Designing a minibinder against a ParB/Sulfiredoxin domain-containing protein

The target is a ParB/Sulfiredoxin domain-containing protein from Alphaproteobacteria.

Target sequence: MQTLKIKRYRVPVIGLQKHVDPLKGRLWGCDAITEAEIRTAVAARQFETEAWDSASANLQGPSGRDFHIRRVAHFVESGLPNDKHSIQLDLQRQPDGSEIGVMNGNHRIAAAIVRGDAHVEALLYVWDRVDISRLLPGAVET

Starting binder sequence: SKEAIEKLKQEVKGLSEAEILQMAYEKPDYLKAMGIKSNDKHDMWRQLVRLKEKANGDNSPSDFDP

A model of the two together, with the target as the first chain:
């Protein structure tokens, strides 16, 4: 059994983007979402302010795509909250072959990318022998 | 039981977000014994967070973000 330590880091977005891209849509089962679509939703003030967990509709699959656009647009406009349920990054190989999984915070990561934010705060799942500086150069424990 | 859940609520009341997440991944059998119904450690984390919110009177909406 591997041991796990949960640690808080400030993570460079540029580095994180090499591993994760929520706008591709695969995690949500929908077609890829473009930054232009997000900016259009912001300009039209089409925001989803309720969290995924609170939403009444089935949000997996093509019918949820508009929700995800509006949810990302909400964070682009409002900024990324840092106080209740952090972005969570699993630093182990994922079934799709990537080396980092997003356990929480996909809409906020998408928004950080669209906003051009330099960093995000996240809880990292640090398994035995993970080399954080290789995976996420410039990440700093906080 | 209600007593087990109340005990767990008190255990998580003062824990940090990281500590609760650590608990969900380290102690799944304990959590099941205390009444957390799940086979998914991440879902156990969500339930613990909700228990902490209840213990602290936090009625604000959840912002889980899968």
């Amino acid at each position: 059994m591997q041991t796990l330590k949960i640690k808080r880091y400030r993570v460079p977005v540029i580095g994180l983007q090499k591993h994760v891209d929520p706008l591709k849509g695969r995690l949500w089962g929908c077609d890829a979402i473009t930054e232009a679509e997000i900016r259009t939703a912001v300009a039209a003030r089409q925001f989803e302010t309720e969290a995924w967990d609170s939403a009444s509709a089935n949000l997996q699959g093509p019918s949820g795509r508009d929700f995800h656009i509006r949810r990302v647009a909400h964070f682009v406009e409002s900024g990324l909250p840092n106080d209740k349920h952090s972005i969570q990054l699993d630093l182990q190989r994922q079934p799709d072959g990537s080396e980092i999984g997003v356990m929480n915070g996909n809409h906020r990561i998408a928004a950080a990318i669209v906003r051009g934010d330099a960093h995000v705060e996240a809880l990292l799942y640090v398994w035995d022998r993970v080399d954080i500086s290789r995976l996420l150069p410039g990440a700093v424990e906080t | 039981s209600k007593e087990a859940i109340e005990k767990l609520k008190q255990e998580v009341k003062g824990l940090s977000e990281a500590e609760i997440l650590q608990m969900a991944y380290e102690k799944p059998d304990y959590l099941k014994a205390m009444g957390i119904k799940s086979n998914d450690k991440h879902d156990m984390w969500r339930q613990l967070v909700r228990l902490k919110e209840k213990a602290n009177g936090d009625n604000s909406p959840s912002d889980f973000d899968p």

All structures and binding effects described here are computed predictions, not laboratory measurements.

Trial 1. A18E/Q22I/Y25L/D65K alters the binder's second helix and its C-terminal tail. In the starting design, the three helix residues lie against target L4, I6 and Y125, while D65 hydrogen-bonds along target N104 to R108 and forms a salt bridge with R108. The mutations are predicted to strongly destabilize the complex. The binder shifts, and K65 trades that network for a contact with target W52. Reversing a charge beside an arginine is a plausible cause, though the other mutations may contribute.

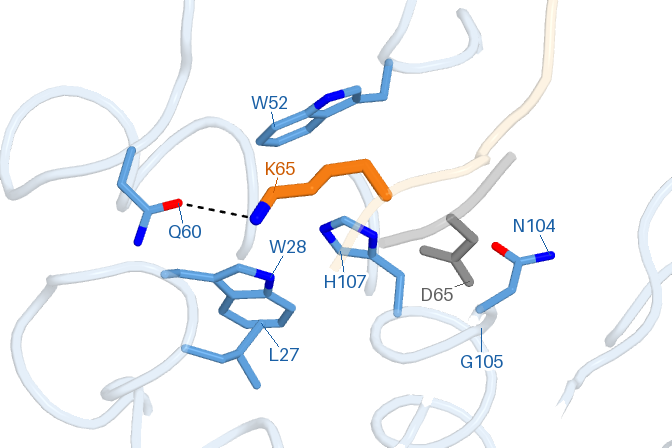
D65K near target W52, N104 and H107, with the old side chain in gray, the new one in orange and target residues in blue. Each close-up shows one of several predicted models, with close polar atoms joined by dashes; the text counts only contacts that most of the models share.

Trial 2. E17A/Y25D/D65F/P66Q again replaces binder Y25 and D65, along with E17, which pairs with target R8, and P66, which rests on target W52. This set is predicted to destabilize the complex severely. No reliable binding pose emerges, perhaps because the helix and tail both give up salt bridges.

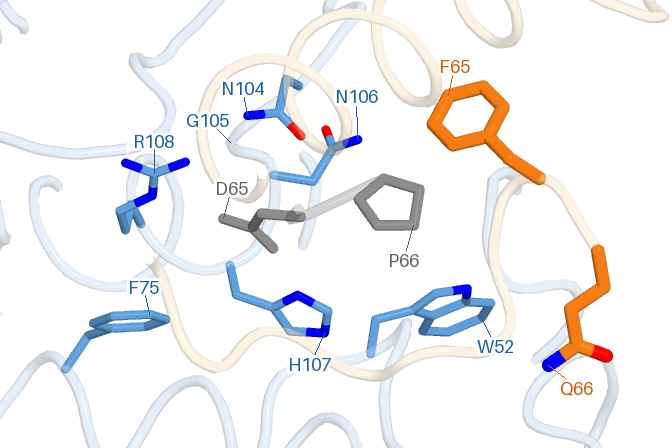
D65F/P66Q overlaid on the earlier pose, beside target W52, N106 and R108.

Trial 3. Y25K/W45F replaces two binder aromatics: Y25, against target L4 and Y125, and fourth-helix W45, against target Q88. The pair is predicted to stabilize the complex, and this variant becomes the parent sequence. In a shifted pose, K25 hydrogen-bonds to target Q2 and Q92 and lies along W127, while F45 meets target M103 and Y125. The smaller ring may fit this hydrophobic patch better, and lysine offers both a greasy stem and a polar tip, but their contributions cannot be separated.

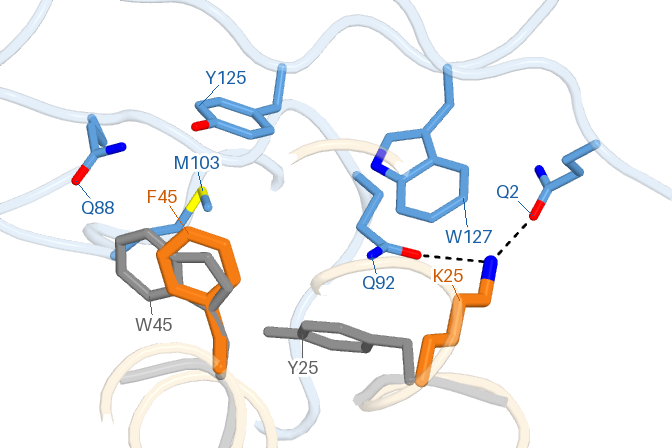
Y25K/W45F among target Q92, M103, Y125 and W127, with the old binder overlaid on the new pose.

Trial 4. D43H/S62M/D63L/F64E mostly concerns the tail, where S62 touches target D53, D63 hydrogen-bonds to target H85, and F64 lies against target H85 and N104. Binder D43 has no steady partner. The combination is predicted to greatly destabilize the complex. M62 and E64 only graze the target, and L63 moves to target P81 and R108. Losing both the ring packing and the hydrogen bond at target H85 probably loosens the tail.

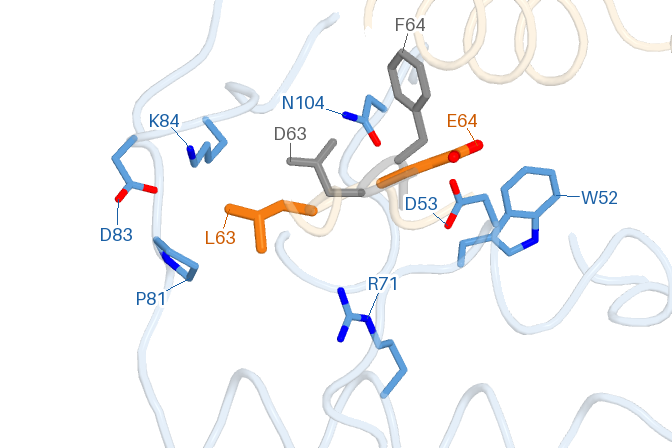
D63L/F64E with target W52, D53, P81 and N104.

Trial 5. E17R/A18L enlarges two binder neighbors. E17 now hydrogen-bonds to target Q88 and Y125, and A18 sits against target L4 and I6. A large destabilization of the complex is predicted. R17 keeps the bond to target Q88 but loses Y125, while L18 keeps alanine's partners. Binder L21 and Q22 also lose contacts, suggesting that the extra bulk disturbs how the helix sits.

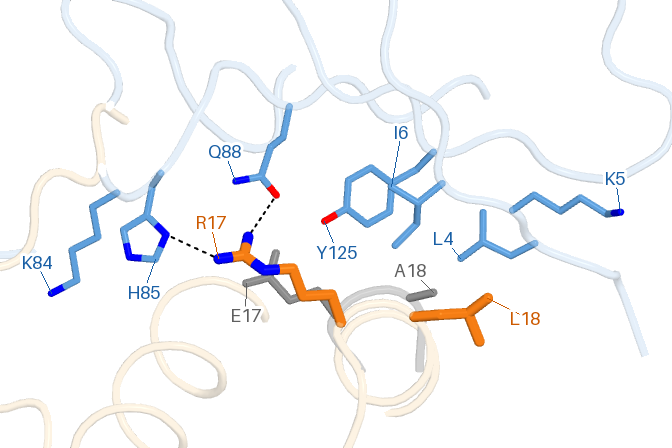
E17R/A18L beside target L4, I6, Q88 and Y125.

Trial 6. L21H changes a binder leucine nestled among target L4, M103, Y125 and W127. This mutation alone is predicted to strongly destabilize the complex. Histidine stays in the patch but loses target L4, and binder E17 stops packing against target Y125. A flat, polar ring is probably a poor substitute for leucine in such hydrophobic surroundings.

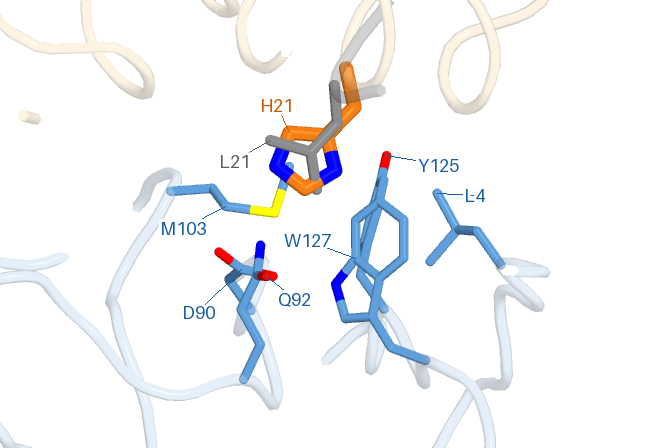
L21H among target L4, M103, Y125 and W127.

Trial 7. S62M/D65N returns to the tail, where S62 touches target D53 and D65 forms salt bridges with target R71 and R108. The pair is predicted to destabilize the complex sharply, and the binder cannot be placed with confidence. Asparagine is about the size of aspartate, so the missing charge is a likely cause, although S62M could also matter.

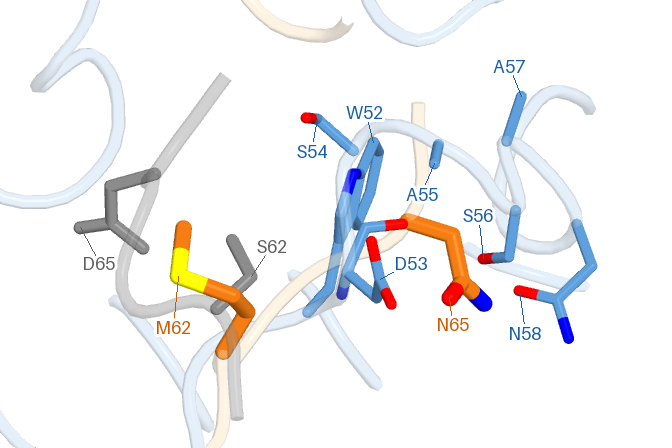
S62M/D65N overlaid on the earlier pose, near target W52 through N58.

Trial 8. H42S/D65E lengthens that same acid and shortens binder H42, which hydrogen-bonds to target D90 and touches G101 and M103. These mutations are predicted to heavily destabilize the complex. There is no dependable pose to inspect. Glutamate may be too long despite keeping the charge, serine may be too short to replace histidine, or both.

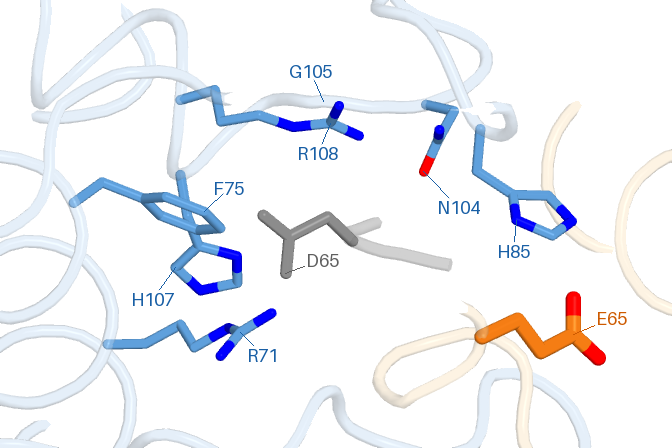
D65E overlaid on the earlier pose, with target R71, H107 and R108.

Trial 9. K25I replaces the binder lysine that hydrogen-bonds to target Q2 and Q92 and lies along W127. The predicted stability of the complex is about the same, so the parent sequence keeps K25. Isoleucine still touches target W127, and binder Q22 gains packing against target L4 and W127. That packing may offset the lost hydrogen bonds.

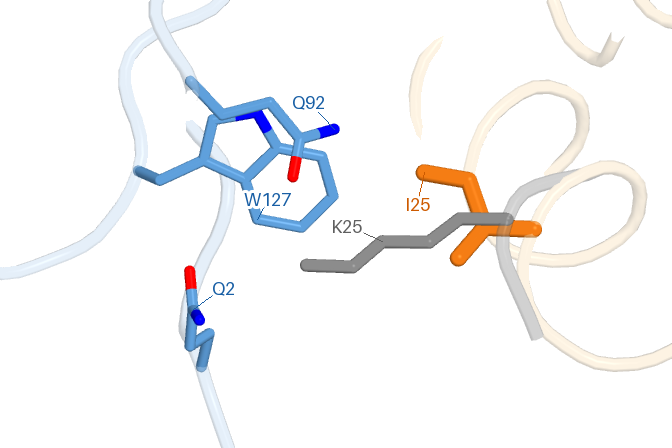
K25I beside target Q2, Q92 and W127.

Trial 10. E17D shortens the binder acid that hydrogen-bonds to target Q88 and Y125. It is predicted to stabilize the complex and joins the parent sequence. D17 touches target Y125 but makes neither bond. In the tail, S62 gains a hydrogen bond to target D53, and D65 gains one to the backbone of target W52 while losing its salt bridge to R108. These mixed changes do not clearly explain the gain.

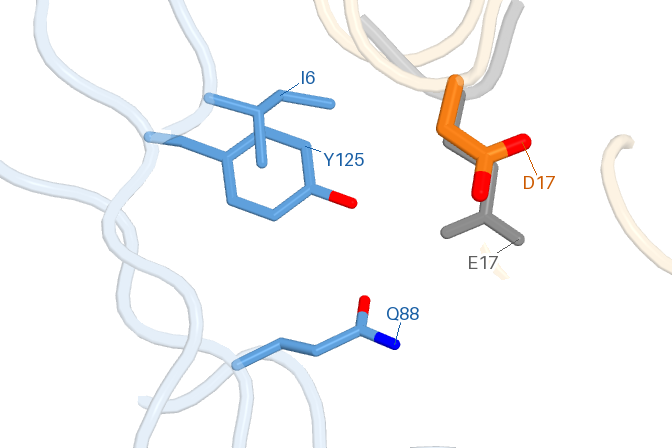
E17D with target I6, Q88 and Y125.

Trial 11. L21Q/E53N/D58E/D63E changes the leucine in the hydrophobic patch and three binder acids. E53 and D58 form salt bridges with target K84, and D63 hydrogen-bonds to target K84 and H85. Together the mutations are predicted to severely destabilize the complex, leaving the pose uncertain. A polar residue at position 21 is suspect given trial 6, but disturbing the acids around target K84 may add to the cost.

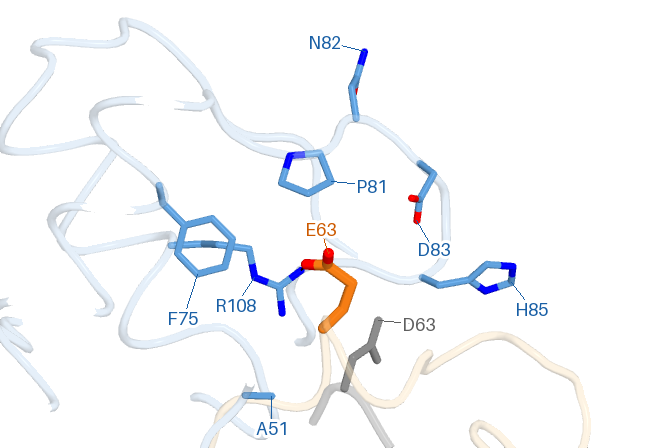
D63E near target D83, H85 and R108.

Trial 12. In R50N/S62N/F64Y/P66R, the original R50 grazes target D53 and S62 hydrogen-bonds to it, while F64 lies against target H85 and N104, and P66 against target W52. The complex is predicted to be greatly destabilized. Y64 and R66 keep those partners, but N62 loses target D53 and binder D63 loses its bonds to the target backbone. The tail may depend on a small serine and a rigid proline for its shape, though neither is tested alone.

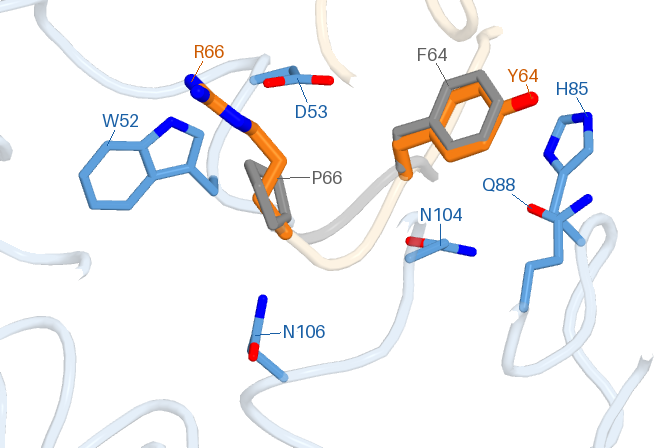
F64Y/P66R with target W52, H85, N104 and N106.

Trial 13. D63T removes the charge from a binder residue bonded to target K84 and H85. It is predicted to leave the stability of the complex essentially unchanged and is not carried forward. T63 still hydrogen-bonds to target H85 and now touches D83, which suggests that a small polar side chain is enough here.

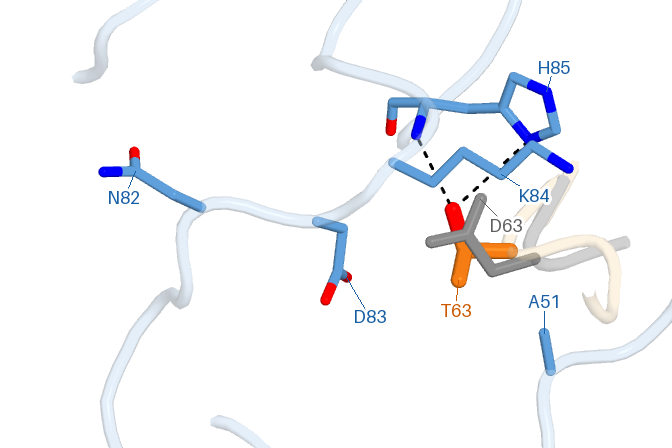
D63T beside target D83, K84 and H85.

Trial 14. F45Q/R50E alters the fourth helix, where F45 lies against target M103 and Y125 and R50 brushes target D53. The prediction is a strongly destabilized complex, with no trustworthy pose. Glutamine probably cannot replace the ring's hydrophobic packing, and E50 might also repel target D53.

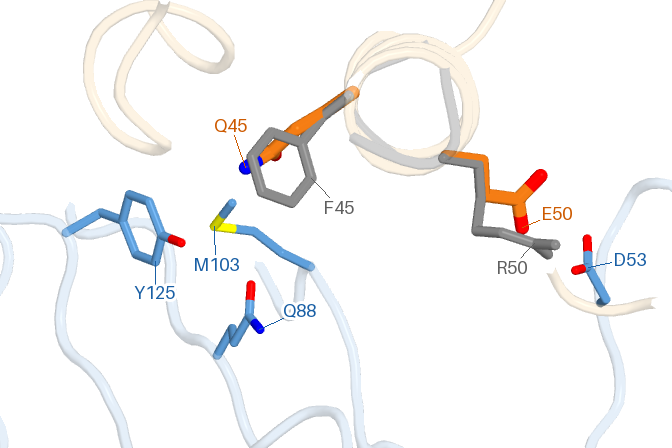
F45Q/R50E overlaid on the earlier pose, with target D53, M103 and Y125.

Trial 15. K41I/D58Y replaces two salt-bridging binder residues: K41 pairs with target D90, and D58 with target K84. The mutations are predicted to destabilize the complex by a wide margin. The binder shifts, with I41 skimming target Q2 and Y58 meeting target W52, while binder A18 and L21 lose hydrophobic contacts. One or both salt bridges may help hold the binder in register.

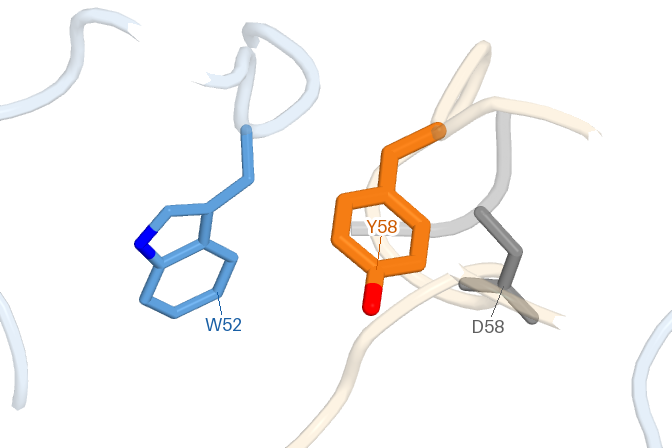
D58Y and target W52, with the old binder overlaid on the new pose.

Trial 16. A18R puts a long, charged side chain where binder alanine meets target L4 and I6. It is predicted to strongly destabilize the complex. Arginine touches the same residues, but binder K25 loses its packing against target Q92, as does binder F45 against target Y125. Together with trial 5, this suggests that position 18 has little room to spare.

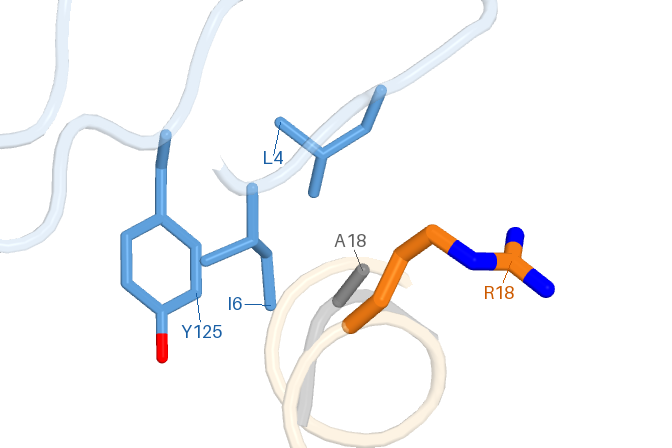
A18R beside target L4, I6 and Y125.

Trial 17. Q22I/K41S/M44I/D63T spans both contacting helices and the tail. Q22 hydrogen-bonds to the backbone of target Q2, K41 pairs with target D90, M44 has no steady partner, and D63 bonds to target K84 and H85. The set is predicted to stabilize the complex, and all four mutations enter the parent sequence. I22 packs against target L4 and W127, and T63 contacts target D83 and H85. S41 and I44 make no lasting contact, but binder K25 takes over the salt bridge to target D90. Since D63T alone changes little, the wider hydrophobic contact at I22 is an appealing explanation, though it is not isolated.

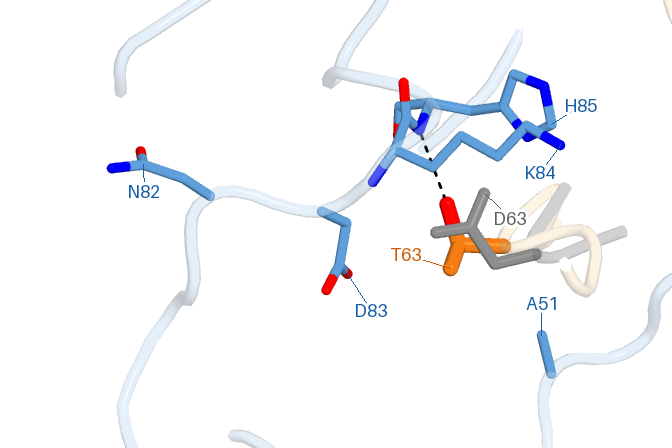
D63T with target A51, D83, K84 and H85.

Trial 18. F45H/F64I replaces two binder phenylalanines, the first against target M103 and Y125, the second against target H85 and N104. The pair is predicted to greatly destabilize the complex. H45 retains only target M103, I64 makes only glancing contacts, and binder E53 and S60 lose bonds to target K84. Broad, nonpolar rings may be needed at one or both sites.

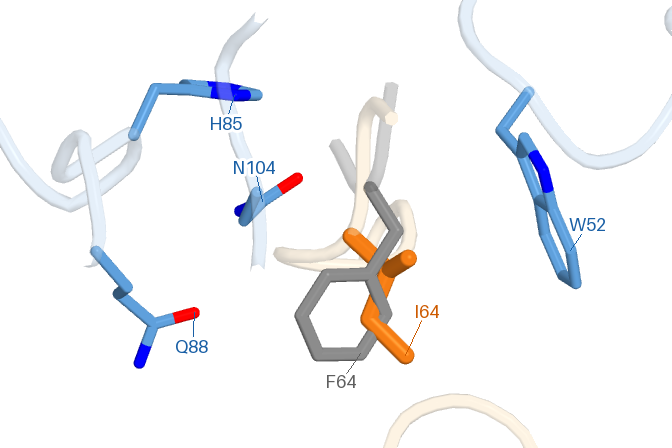
F64I near target W52, H85 and N104.

Trial 19. D17S/L21K changes D17, now only lightly touching target I6 and Y125, and L21, still among target L4, M103, Y125 and W127. These mutations are predicted to severely destabilize the complex. Neither new residue holds a steady contact, and binder K25 loses its salt bridge to target D90. The cost of burying a charge at position 21 is the likeliest reason, consistent with the other polar replacements there.

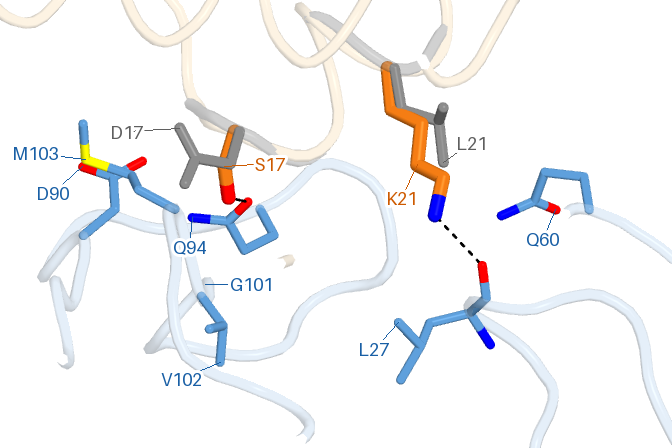
D17S/L21K with target D90, G101 and M103, with the old binder overlaid on the new pose.

The best design comes from trial 17 and carries E17D/Q22I/Y25K/K41S/M44I/W45F/D63T. It is predicted to form a far more stable complex than the starting design, with a confidently modelled interface.

Final binder sequence: SKEAIEKLKQEVKGLSDAEILIMAKEKPDYLKAMGIKSNDSHDIFRQLVRLKEKANGDNSPSTFDP

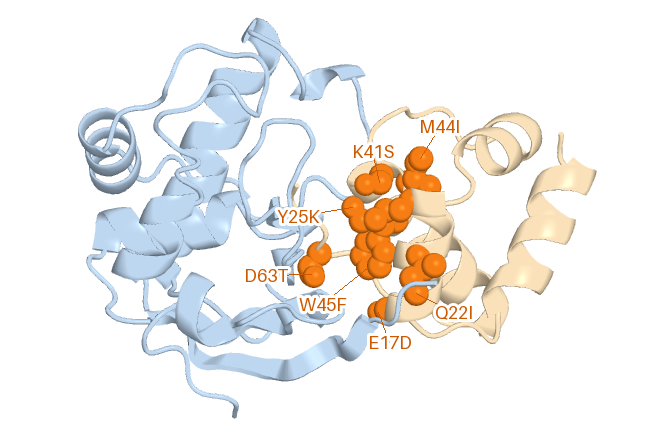
The whole final complex, with the target in pale blue, the binder in pale orange and side chains that differ from the start as orange spheres.

The predictions favor a binder that covers the target's hydrophobic patch of L4, I6, M103, Y125 and W127 with a small A18 and nonpolar L21, I22 and F45. At the edge, binder H42 and K25 engage target D90, although isoleucine does about as well at position 25 in an earlier parent sequence. Aspartate is preferred to glutamate at binder position 17.

Around the tail, the predictions favor acids at binder 53 and 58 facing target K84, and an aspartate at 65 that pairs with target R71 while its backbone bonds to target N104 and G105. The favored tail also keeps S62, a small polar residue at 63, F64 against target H85 and P66 against target W52. Most of these tail preferences rest on combined mutations, so they are less certain individually. The changes to avoid are bulk at binder position 18, polar or charged side chains at 21 and probably 45, and replacements for the tail's F64 and D65.